# Antibody variants against a DUF2000 domain-containing protein

Target, a DUF2000 domain-containing protein from Actinomycetes (possibly one domain of it): MQTKVALVLREDLPTAHAANTSAVLALSLGGRIGDSVGRDGEDASGGVHPGLNTHPIPVLTASAQELHLLLERARTTEGVQFVSLTETARRARDYEDYLTDLKATGAEELEYLGVIVHGPRSSVSRLTRRFSLL

Starting antibody Fv, numbered sequentially along each chain, with H: marking heavy-chain residues, L: light-chain residues and no prefix the target's: VH: EVQLLESGGGLVQPGGSLRLTCATSGFDISKTTMSWVRQAPGKGLEWVSSYSGDDDSKYYADSVKGRFTISRDNSKSTLSLHMNSLRAEDSALYFCAKSLPGLLFPMGFDSWGQGTLVTVSS VL: DIQMTQSPSTLSASVGDRVTITCRASQSISYSLAWYQQKPGKAPKLLIYTADTLYSGVPSRFSGSGSGTEFTLTISSLQPDDFATYYCQHYTSYPYTFGQGTKVEIK

Structure prediction before any mutation:
Amino acid sequence: MQTKVALVLREDLPTAHAANTSAVLALSLGGRIGDSVGRDGEDASGGVHPGLNTHPIPVLTASAQELHLLLERARTTEGVQFVSLTETARRARDYEDYLTDLKATGAEELEYLGVIVHGPRSSVSRLTRRFSLL
Amino acid sequence: EVQLLESGGGLVQPGGSLRLTCATSGFDISKTTMSWVRQAPGKGLEWVSSYSGDDDSKYYADSVKGRFTISRDNSKSTLSLHMNSLRAEDSALYFCAKSLPGLLFPMGFDSWGQGTLVTVSS
Amino acid sequence: DIQMTQSPSTLSASVGDRVTITCRASQSISYSLAWYQQKPGKAPKLLIYTADTLYSGVPSRFSGSGSGTEFTLTISSLQPDDFATYYCQHYTSYPYTFGQGTKVEIK
Repeated sequence: MQTKVALVLREDLPTAHAANTSAVLALSLGGRIGDSVGRDGEDASGGVHPGLNTHPIPVLTASAQELHLLLERARTTEGVQFVSLTETARRARDYEDYLTDLKATGAEELEYLGVIVHGPRSSVSRLTRRFSLL
Repeated sequence: EVQLLESGGGLVQPGGSLRLTCATSGFDISKTTMSWVRQAPGKGLEWVSSYSGDDDSKYYADSVKGRFTISRDNSKSTLSLHMNSLRAEDSALYFCAKSLPGLLFPMGFDSWGQGTLVTVSS
Repeated sequence: DIQMTQSPSTLSASVGDRVTITCRASQSISYSLAWYQQKPGKAPKLLIYTADTLYSGVPSRFSGSGSGTEFTLTISSLQPDDFATYYCQHYTSYPYTFGQGTKVEIK
């Protein structure tokens, strides 16, 4: 209730990349925050459904430059966590190659595909209110 | 050293069936996205079908959907394509191809067999 | 479905020439593009993946560039071994599609 999640994708992604980026970022964030999954449910036939994420996740769009600025602001905003995905990850053959390539890439050279943020509701809203829904 | 070897091509009448097999070695087929790509005589390359290494999902080009079935036998390291209701436009050299692995998605085809020829004629 | 269009269809060149082949996607594929070389009677060989990454063992005279919808394969100084047909291919999502090919011939 006091916190908010928002997902911001680069505006020009192919549909498959937007879907994959969203899934990767949401899963990565889920591993970093606690209390994100609700109780299991049961349908009318007695079938068990594993619990779902309880945070609303608006999906927004931004330009490549706006994603850079979002990350700069998020890094300096108290209580905000984030995960980012870059073309460096999409181009990599495995995780070790990703880490190697990332280390060789300067901050101004990074091409962000998306960012997910979590933190105090007011902070996340302030960081993301200028972006349009997908 | 990755090796891919296709077999099972031949001459068949329209409406007939064939089973293509790709024998593989030098990599773990159970973790690898595998594909069939065909080339009609004097024509370009056409993707036909893929078998996902991660989750056993199967994908088909619209031109073959409902007629072709891709399958994988991990214990024998083989990929198969069962082709039914064959048409003249299915005549082609059929290649087996292996995707280059990617962190997020499989990437381009880094290894190819030499192909097996399928001729559909009345 | 994403269509890939190559130009030119045929290109005549001499050994030593700089050769440029263009590939256009009908919608953005970001960097998810591969280039292949195919010689008559042979299987295709991967040259470049991720639009501009040279595959292992491919001579450095080959290079790729572009992103989004416009891509280029360049051969900086054409060699006798480079006379072949070249294909681009996207791997963004299924179905995968290839360009129609560019045949590079001896002038």

Every structure and outcome here is computed rather than measured, with effects on binding inferred from how well each predicted complex scores.

## 1. H:Leu103

Isoleucine in place of H:Leu103 ranks far lower than the starting design. This CDR-H3 leucine rests against Ala89, Asp94, Tyr95 and Tyr98 and forms a backbone-to-backbone hydrogen bond with Ala92. The variant has no reliably predicted binding mode. Isoleucine is similarly hydrophobic but branches closer to the backbone, so shape probably matters here.

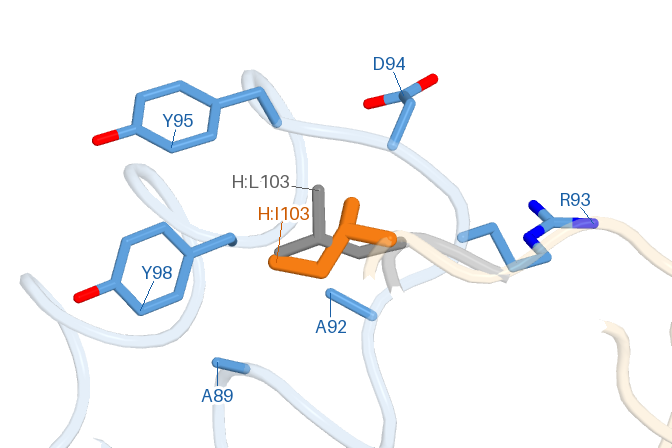
Isoleucine in place of H:Leu103 near Ala89, Ala92, Tyr95 and Tyr98, with the old side chain gray, the new one orange and target residues blue. These views use one predicted model apiece and draw its polar contacts as dashes; the text counts only contacts that most of the models share.

## 2. H:Leu100 and L:Ser28

With glutamine in place of H:Leu100 and leucine in place of L:Ser28, the variant ranks far lower. The original leucine, in CDR-H3, only grazes Arg93, and the CDR-L1 serine just reaches Asp12 and Pro14. The new complex is too uncertain to interpret, and such marginal contacts do not explain the drop.

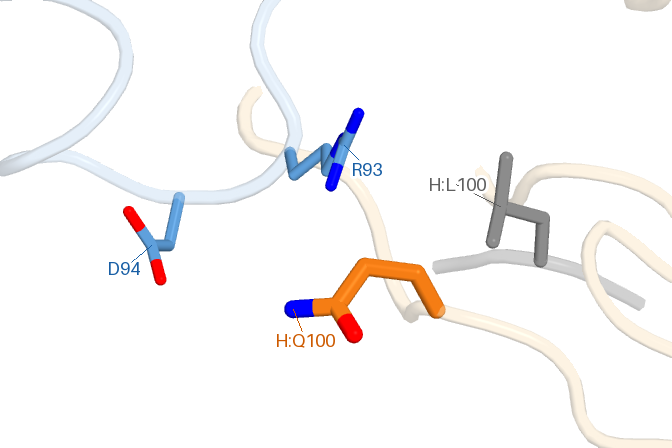
Glutamine in place of H:Leu100, beside Arg93 and Asp94.

## 3. H:Leu104 and L:Asp52

This variant carries isoleucine in place of H:Leu104 and threonine in place of L:Asp52, and it ranks far lower. The CDR-H3 leucine lies against Leu85, Ala89 and Arg90, while the CDR-L2 aspartate forms a salt bridge with Arg91. No dependable placement emerges for the variant. Altered hydrophobic fit, the missing negative charge or both could be responsible.

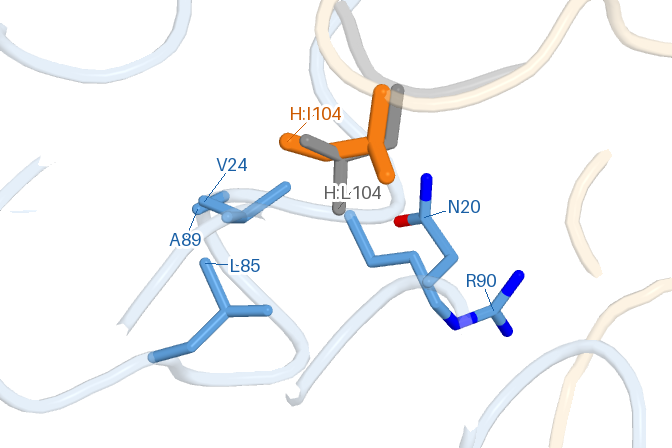
Isoleucine in place of H:Leu104, with Leu85, Ala89 and Arg90.

## 4. H:Leu100

Arginine in place of H:Leu100 ranks far lower. The leucine's light touch on Arg93 gives way to a complex that cannot be modelled with confidence. Repulsion between the arginines is conceivable, but neutral glutamine also featured in a lower-ranking variant. Another possibility is that leucine helps shape CDR-H3.

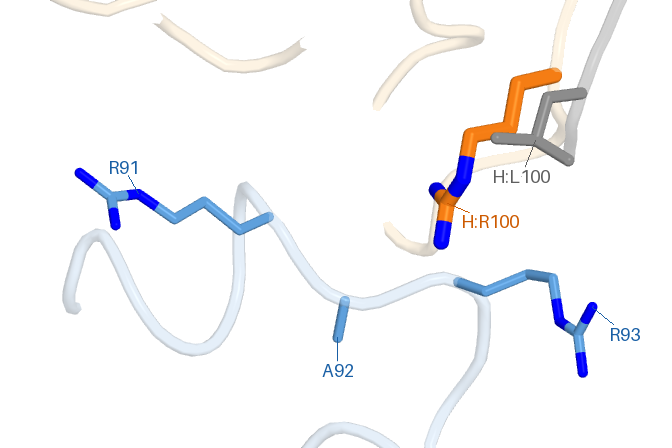
Arginine in place of H:Leu100, near Arg91, Ala92 and Arg93.

## 5. H:Leu100 and L:Thr92

Combining tryptophan in place of H:Leu100 with serine in place of L:Thr92 gives a far lower rank. The CDR-L3 threonine sits against Pro14 and His17, and serine lacks its methyl group. Tryptophan adds considerable bulk near Arg93. The antibody's position becomes uncertain, and the two effects cannot be separated.

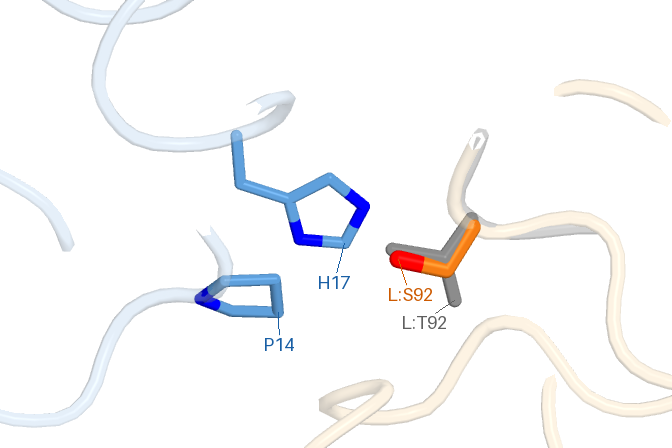
Serine in place of L:Thr92 beside Pro14 and His17, with the variant laid onto the earlier design's pose.

## 6. L:Thr92

Tyrosine in place of L:Thr92 ranks far lower. It substitutes a large aromatic ring for the compact side chain against Pro14 and His17. The ring may be hard to accommodate, although the prediction is too unsettled to show its contacts.

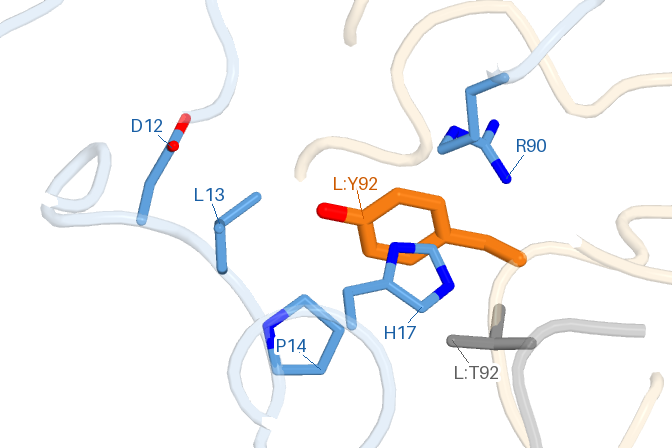
Tyrosine in place of L:Thr92, with Asp12, Pro14, His17 and Arg90.

## 7. L:Thr53

Lysine in place of L:Thr53 ranks far higher and becomes the working design. The CDR-L2 threonine only brushes Arg91. Lysine hydrogen-bonds to that residue's backbone and forms a salt bridge with Asp101, on a target helix. Its length and positive charge appear well suited to reaching both partners. Elsewhere, H:Leu103 gains a backbone-to-backbone hydrogen bond with Arg93.

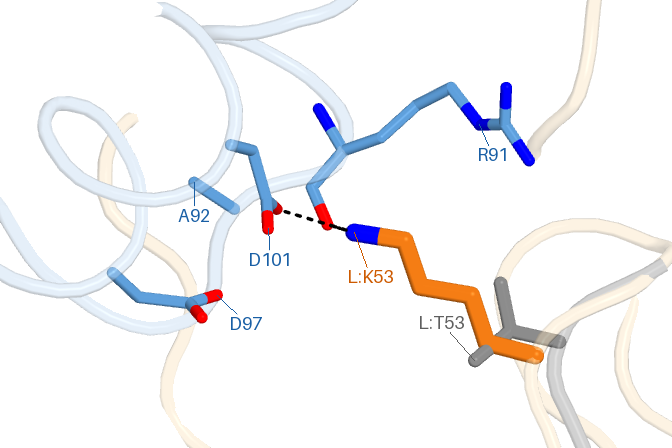
Lysine in place of L:Thr53, with Arg91, Ala92, Asp97 and Asp101.

## 8. H:Pro101 and L:Tyr31

The variant with leucine in place of H:Pro101 and phenylalanine in place of L:Tyr31 ranks far lower than the working design. In CDR-L1, phenylalanine keeps the tyrosine's contacts with Glu87 and Arg91 but, lacking the hydroxyl, loses both the hydrogen bond and the packing with Glu111.

The new leucine skims Arg93 as proline does, though removing proline may loosen CDR-H3. In that loop, H:Met107 loses its contact with Arg93 and H:Phe105 gains one with Arg90. Either substitution could account for the decline.

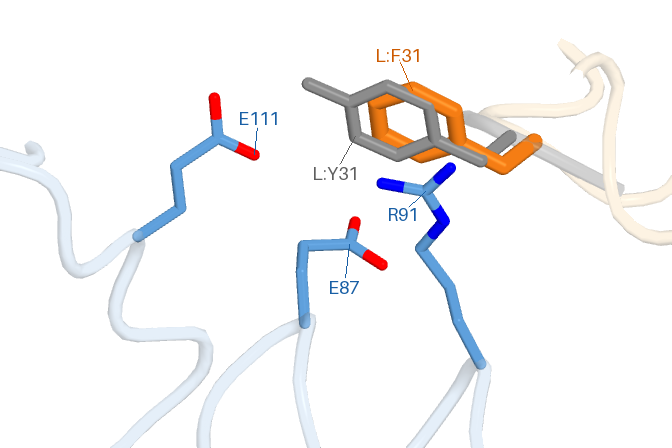
Phenylalanine in place of L:Tyr31, with Glu87, Arg91 and Glu111.

## 9. H:Met107 and L:Lys53

Leucine in place of H:Met107, together with asparagine in place of L:Lys53, ranks far lower. The CDR-H3 methionine leans on Arg93, while the lysine links Asp101 and the Arg91 backbone. The variant yields no trustworthy arrangement. Short, neutral asparagine cannot supply the salt bridge, which is a plausible cause, but leucine may contribute too.

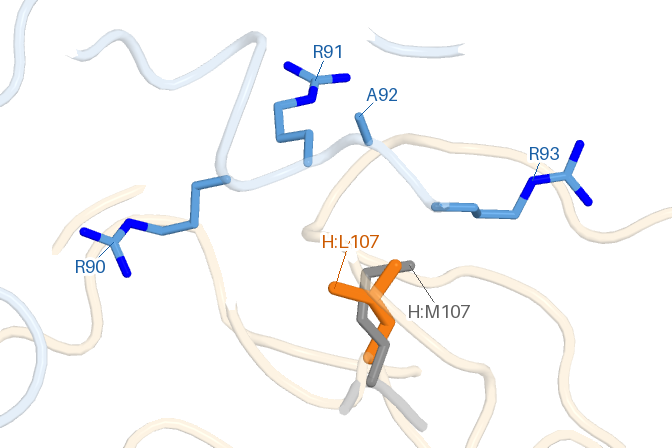
Leucine in place of H:Met107, beside Arg90, Arg91, Ala92 and Arg93.

## 10. H:Met107 and L:Ser30

With phenylalanine in place of H:Met107 and glycine in place of L:Ser30, the variant ranks higher, and both substitutions enter the working design. Methionine meets only Arg93, whereas the flat ring extends across Arg91, Ala92 and Arg93, where a target helix runs into a loop.

In CDR-L1, glycine gives up the serine's packing against Pro14 and its hydrogen bond to Glu87, leaving faint contact with Pro14 and His17. The ring's broader coverage could explain the gain, but neither substitution is tested alone.

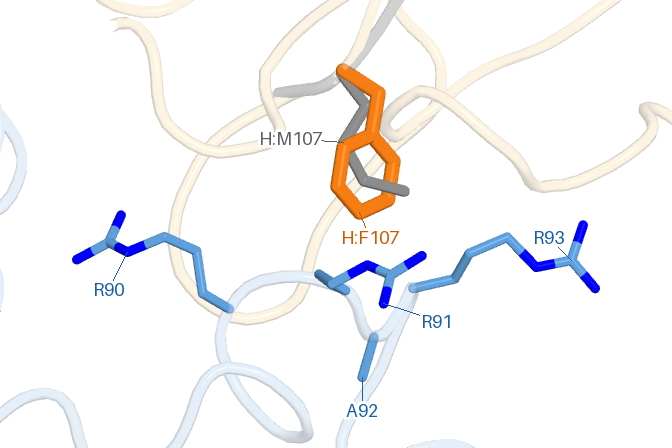
Phenylalanine in place of H:Met107, beside Arg90, Arg91, Ala92 and Arg93.

## 11. H:Leu100 and L:Lys53

Pairing tyrosine in place of H:Leu100 with glutamate in place of L:Lys53 lowers the rank. Tyrosine lies against Arg93 and hydrogen-bonds to it, where leucine hardly reaches. Glutamate forms a salt bridge with Arg91 but loses the lysine's bonds to Asp101 and the Arg91 backbone. The new contacts apparently do not compensate, whether the cost comes from reversing the charge or from replacing the leucine.

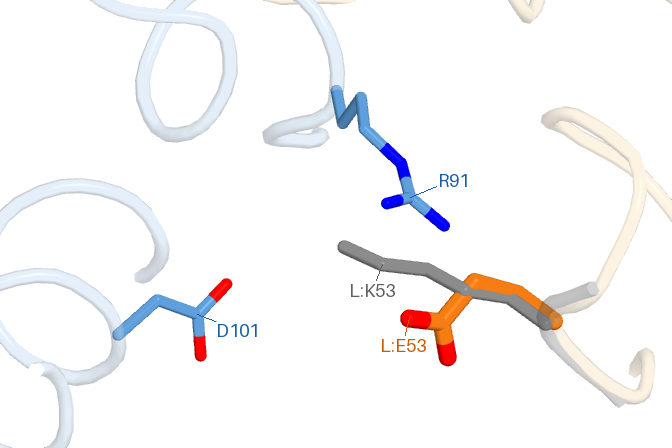
Glutamate in place of L:Lys53, with Arg91 and Asp101.

## 12. L:Ser32

Arginine in place of L:Ser32 ranks lower. The small CDR-L1 serine hydrogen-bonds to His17. Arginine rests against that histidine without the bond and brings its positive charge close to Arg90. The lost bond and the repulsion probably outweigh a new contact between H:Phe105 and Arg90.

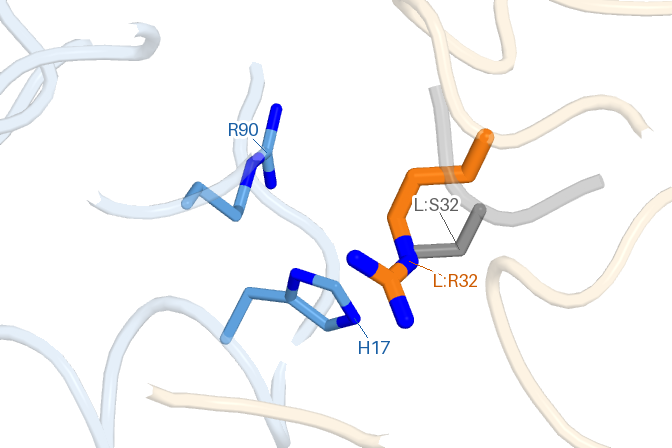
Arginine in place of L:Ser32, with His17 and Arg90.

## 13. L:Ile29 and L:Thr92

A variant with threonine in place of L:Ile29 and tyrosine in place of L:Thr92 ranks lower. The CDR-L1 isoleucine lightly touches Pro14 and His17, while its replacement makes no consistent contact. Tyrosine keeps the packing against Pro14 and His17 and adds a hydrogen bond from its backbone to His17.

H:Phe105 also meets His17, but L:Ser32 loses its hydrogen bond there. Together with variant 6, this suggests that tyrosine unsettles the fit around the histidine, although the other substitution may share the cost.

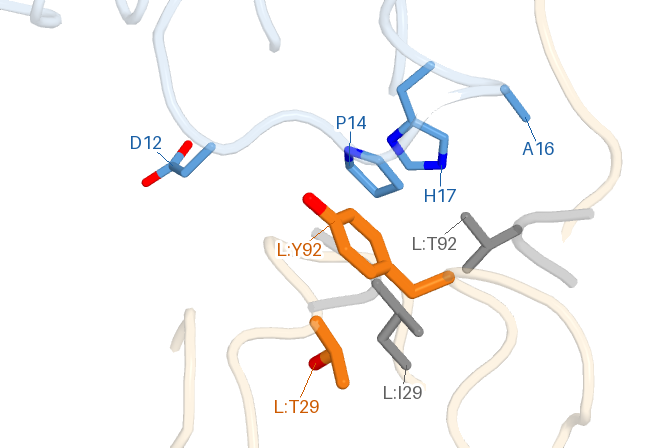
Tyrosine in place of L:Thr92 and threonine in place of L:Ile29, with Asp12, Pro14, Ala16 and His17.

## 14. H:Asp55 and H:Phe105

Asparagine in place of H:Asp55, with glycine in place of H:Phe105, ranks higher, and the working design takes both. Neither the CDR-H2 position nor the CDR-H3 position contacts the target consistently before or after, although H:Phe105 lies against His17 and Asn20 in the starting design. Contacts therefore do not explain the gain. Glycine might let CDR-H3 settle more easily, but the substitutions are not separated.

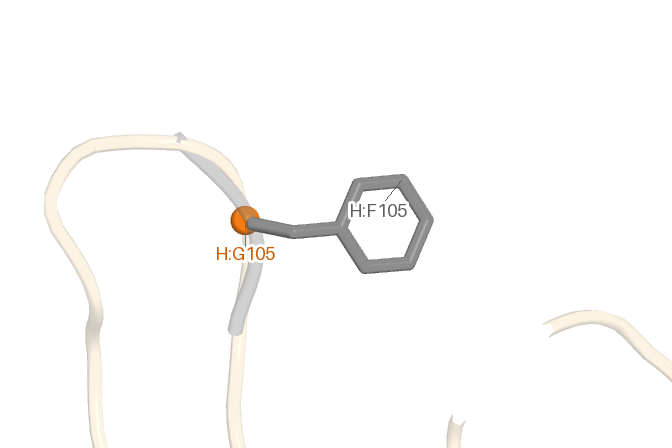
Glycine in place of H:Phe105, with no target residue close enough to be drawn.

## 15. H:Phe107

Tyrosine in place of H:Phe107 ranks lower. The ring still covers Arg91, Ala92 and Arg93, and the side chain now hydrogen-bonds to the backbones of Arg90, Arg91 and Ala92. The contacts alone do not explain the decline. Burying a hydroxyl means stripping away its water, and the new bonds may not repay that cost.

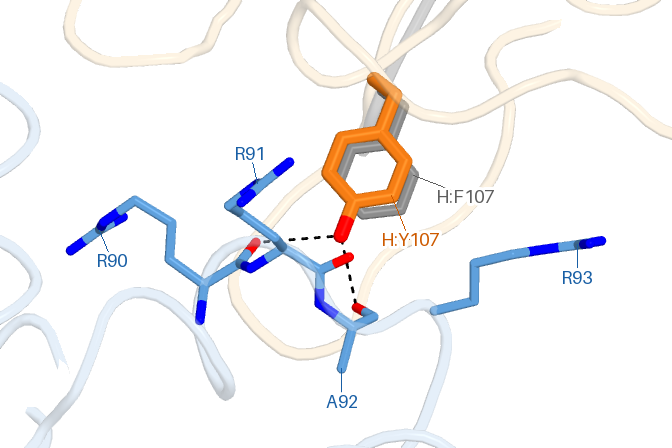
Tyrosine in place of H:Phe107, beside Arg90, Arg91, Ala92 and Arg93.

## The final design and what the target favors

Variant 14 is the best overall, ranking far higher than the start, with a confidently predicted interface. It carries H:Asn55, H:Gly105, H:Phe107, L:Gly30 and L:Lys53.

Final sequence: VH: EVQLLESGGGLVQPGGSLRLTCATSGFDISKTTMSWVRQAPGKGLEWVSSYSGDNDSKYYADSVKGRFTISRDNSKSTLSLHMNSLRAEDSALYFCAKSLPGLLGPFGFDSWGQGTLVTVSS VL: DIQMTQSPSTLSASVGDRVTITCRASQSIGYSLAWYQQKPGKAPKLLIYTADKLYSGVPSRFSGSGSGTEFTLTISSLQPDDFATYYCQHYTSYPYTFGQGTKVEIK

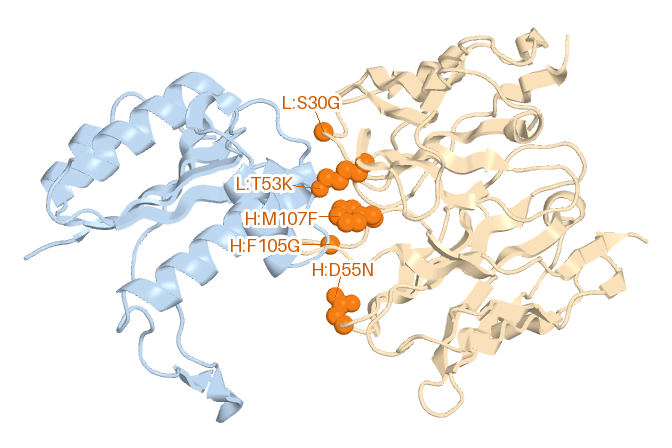
The whole final complex, with the target pale blue, the binder pale orange and side chains that differ from the start as orange spheres.

The predictions favor hydrophobic CDR-H3 side chains along the target's stretch from Leu85 to Tyr98. H:Leu103 fits against Ala89, Tyr95 and Tyr98 while its backbone pairs with Ala92 and Arg93. H:Leu104 covers Leu85, Ala89 and Arg90, and H:Phe107 offers a nonpolar ring to Arg91, Ala92 and Arg93.

On the light chain, they favor precisely placed polar groups. The clearest gain comes from long, positive L:Lys53 reaching Asp101 and the Arg91 backbone. Negative L:Asp52 and the small L:Thr50 also engage Arg91, framework residue L:Tyr49 lies against Arg93, and L:Tyr31 hydrogen-bonds to Glu111. Around His17, the compact hydroxyl-bearing L:Ser32 and L:Thr92 are preferred.

The models argue against isoleucine at H:103, tyrosine at H:107 or L:92, and arginine at H:100 or L:32. Evidence from paired substitutions also favors keeping H:Leu100, H:Pro101, H:Leu104, L:Tyr31 and L:Asp52, though less firmly. Extra hydrogen bonds do not by themselves ensure stronger predicted binding to this target.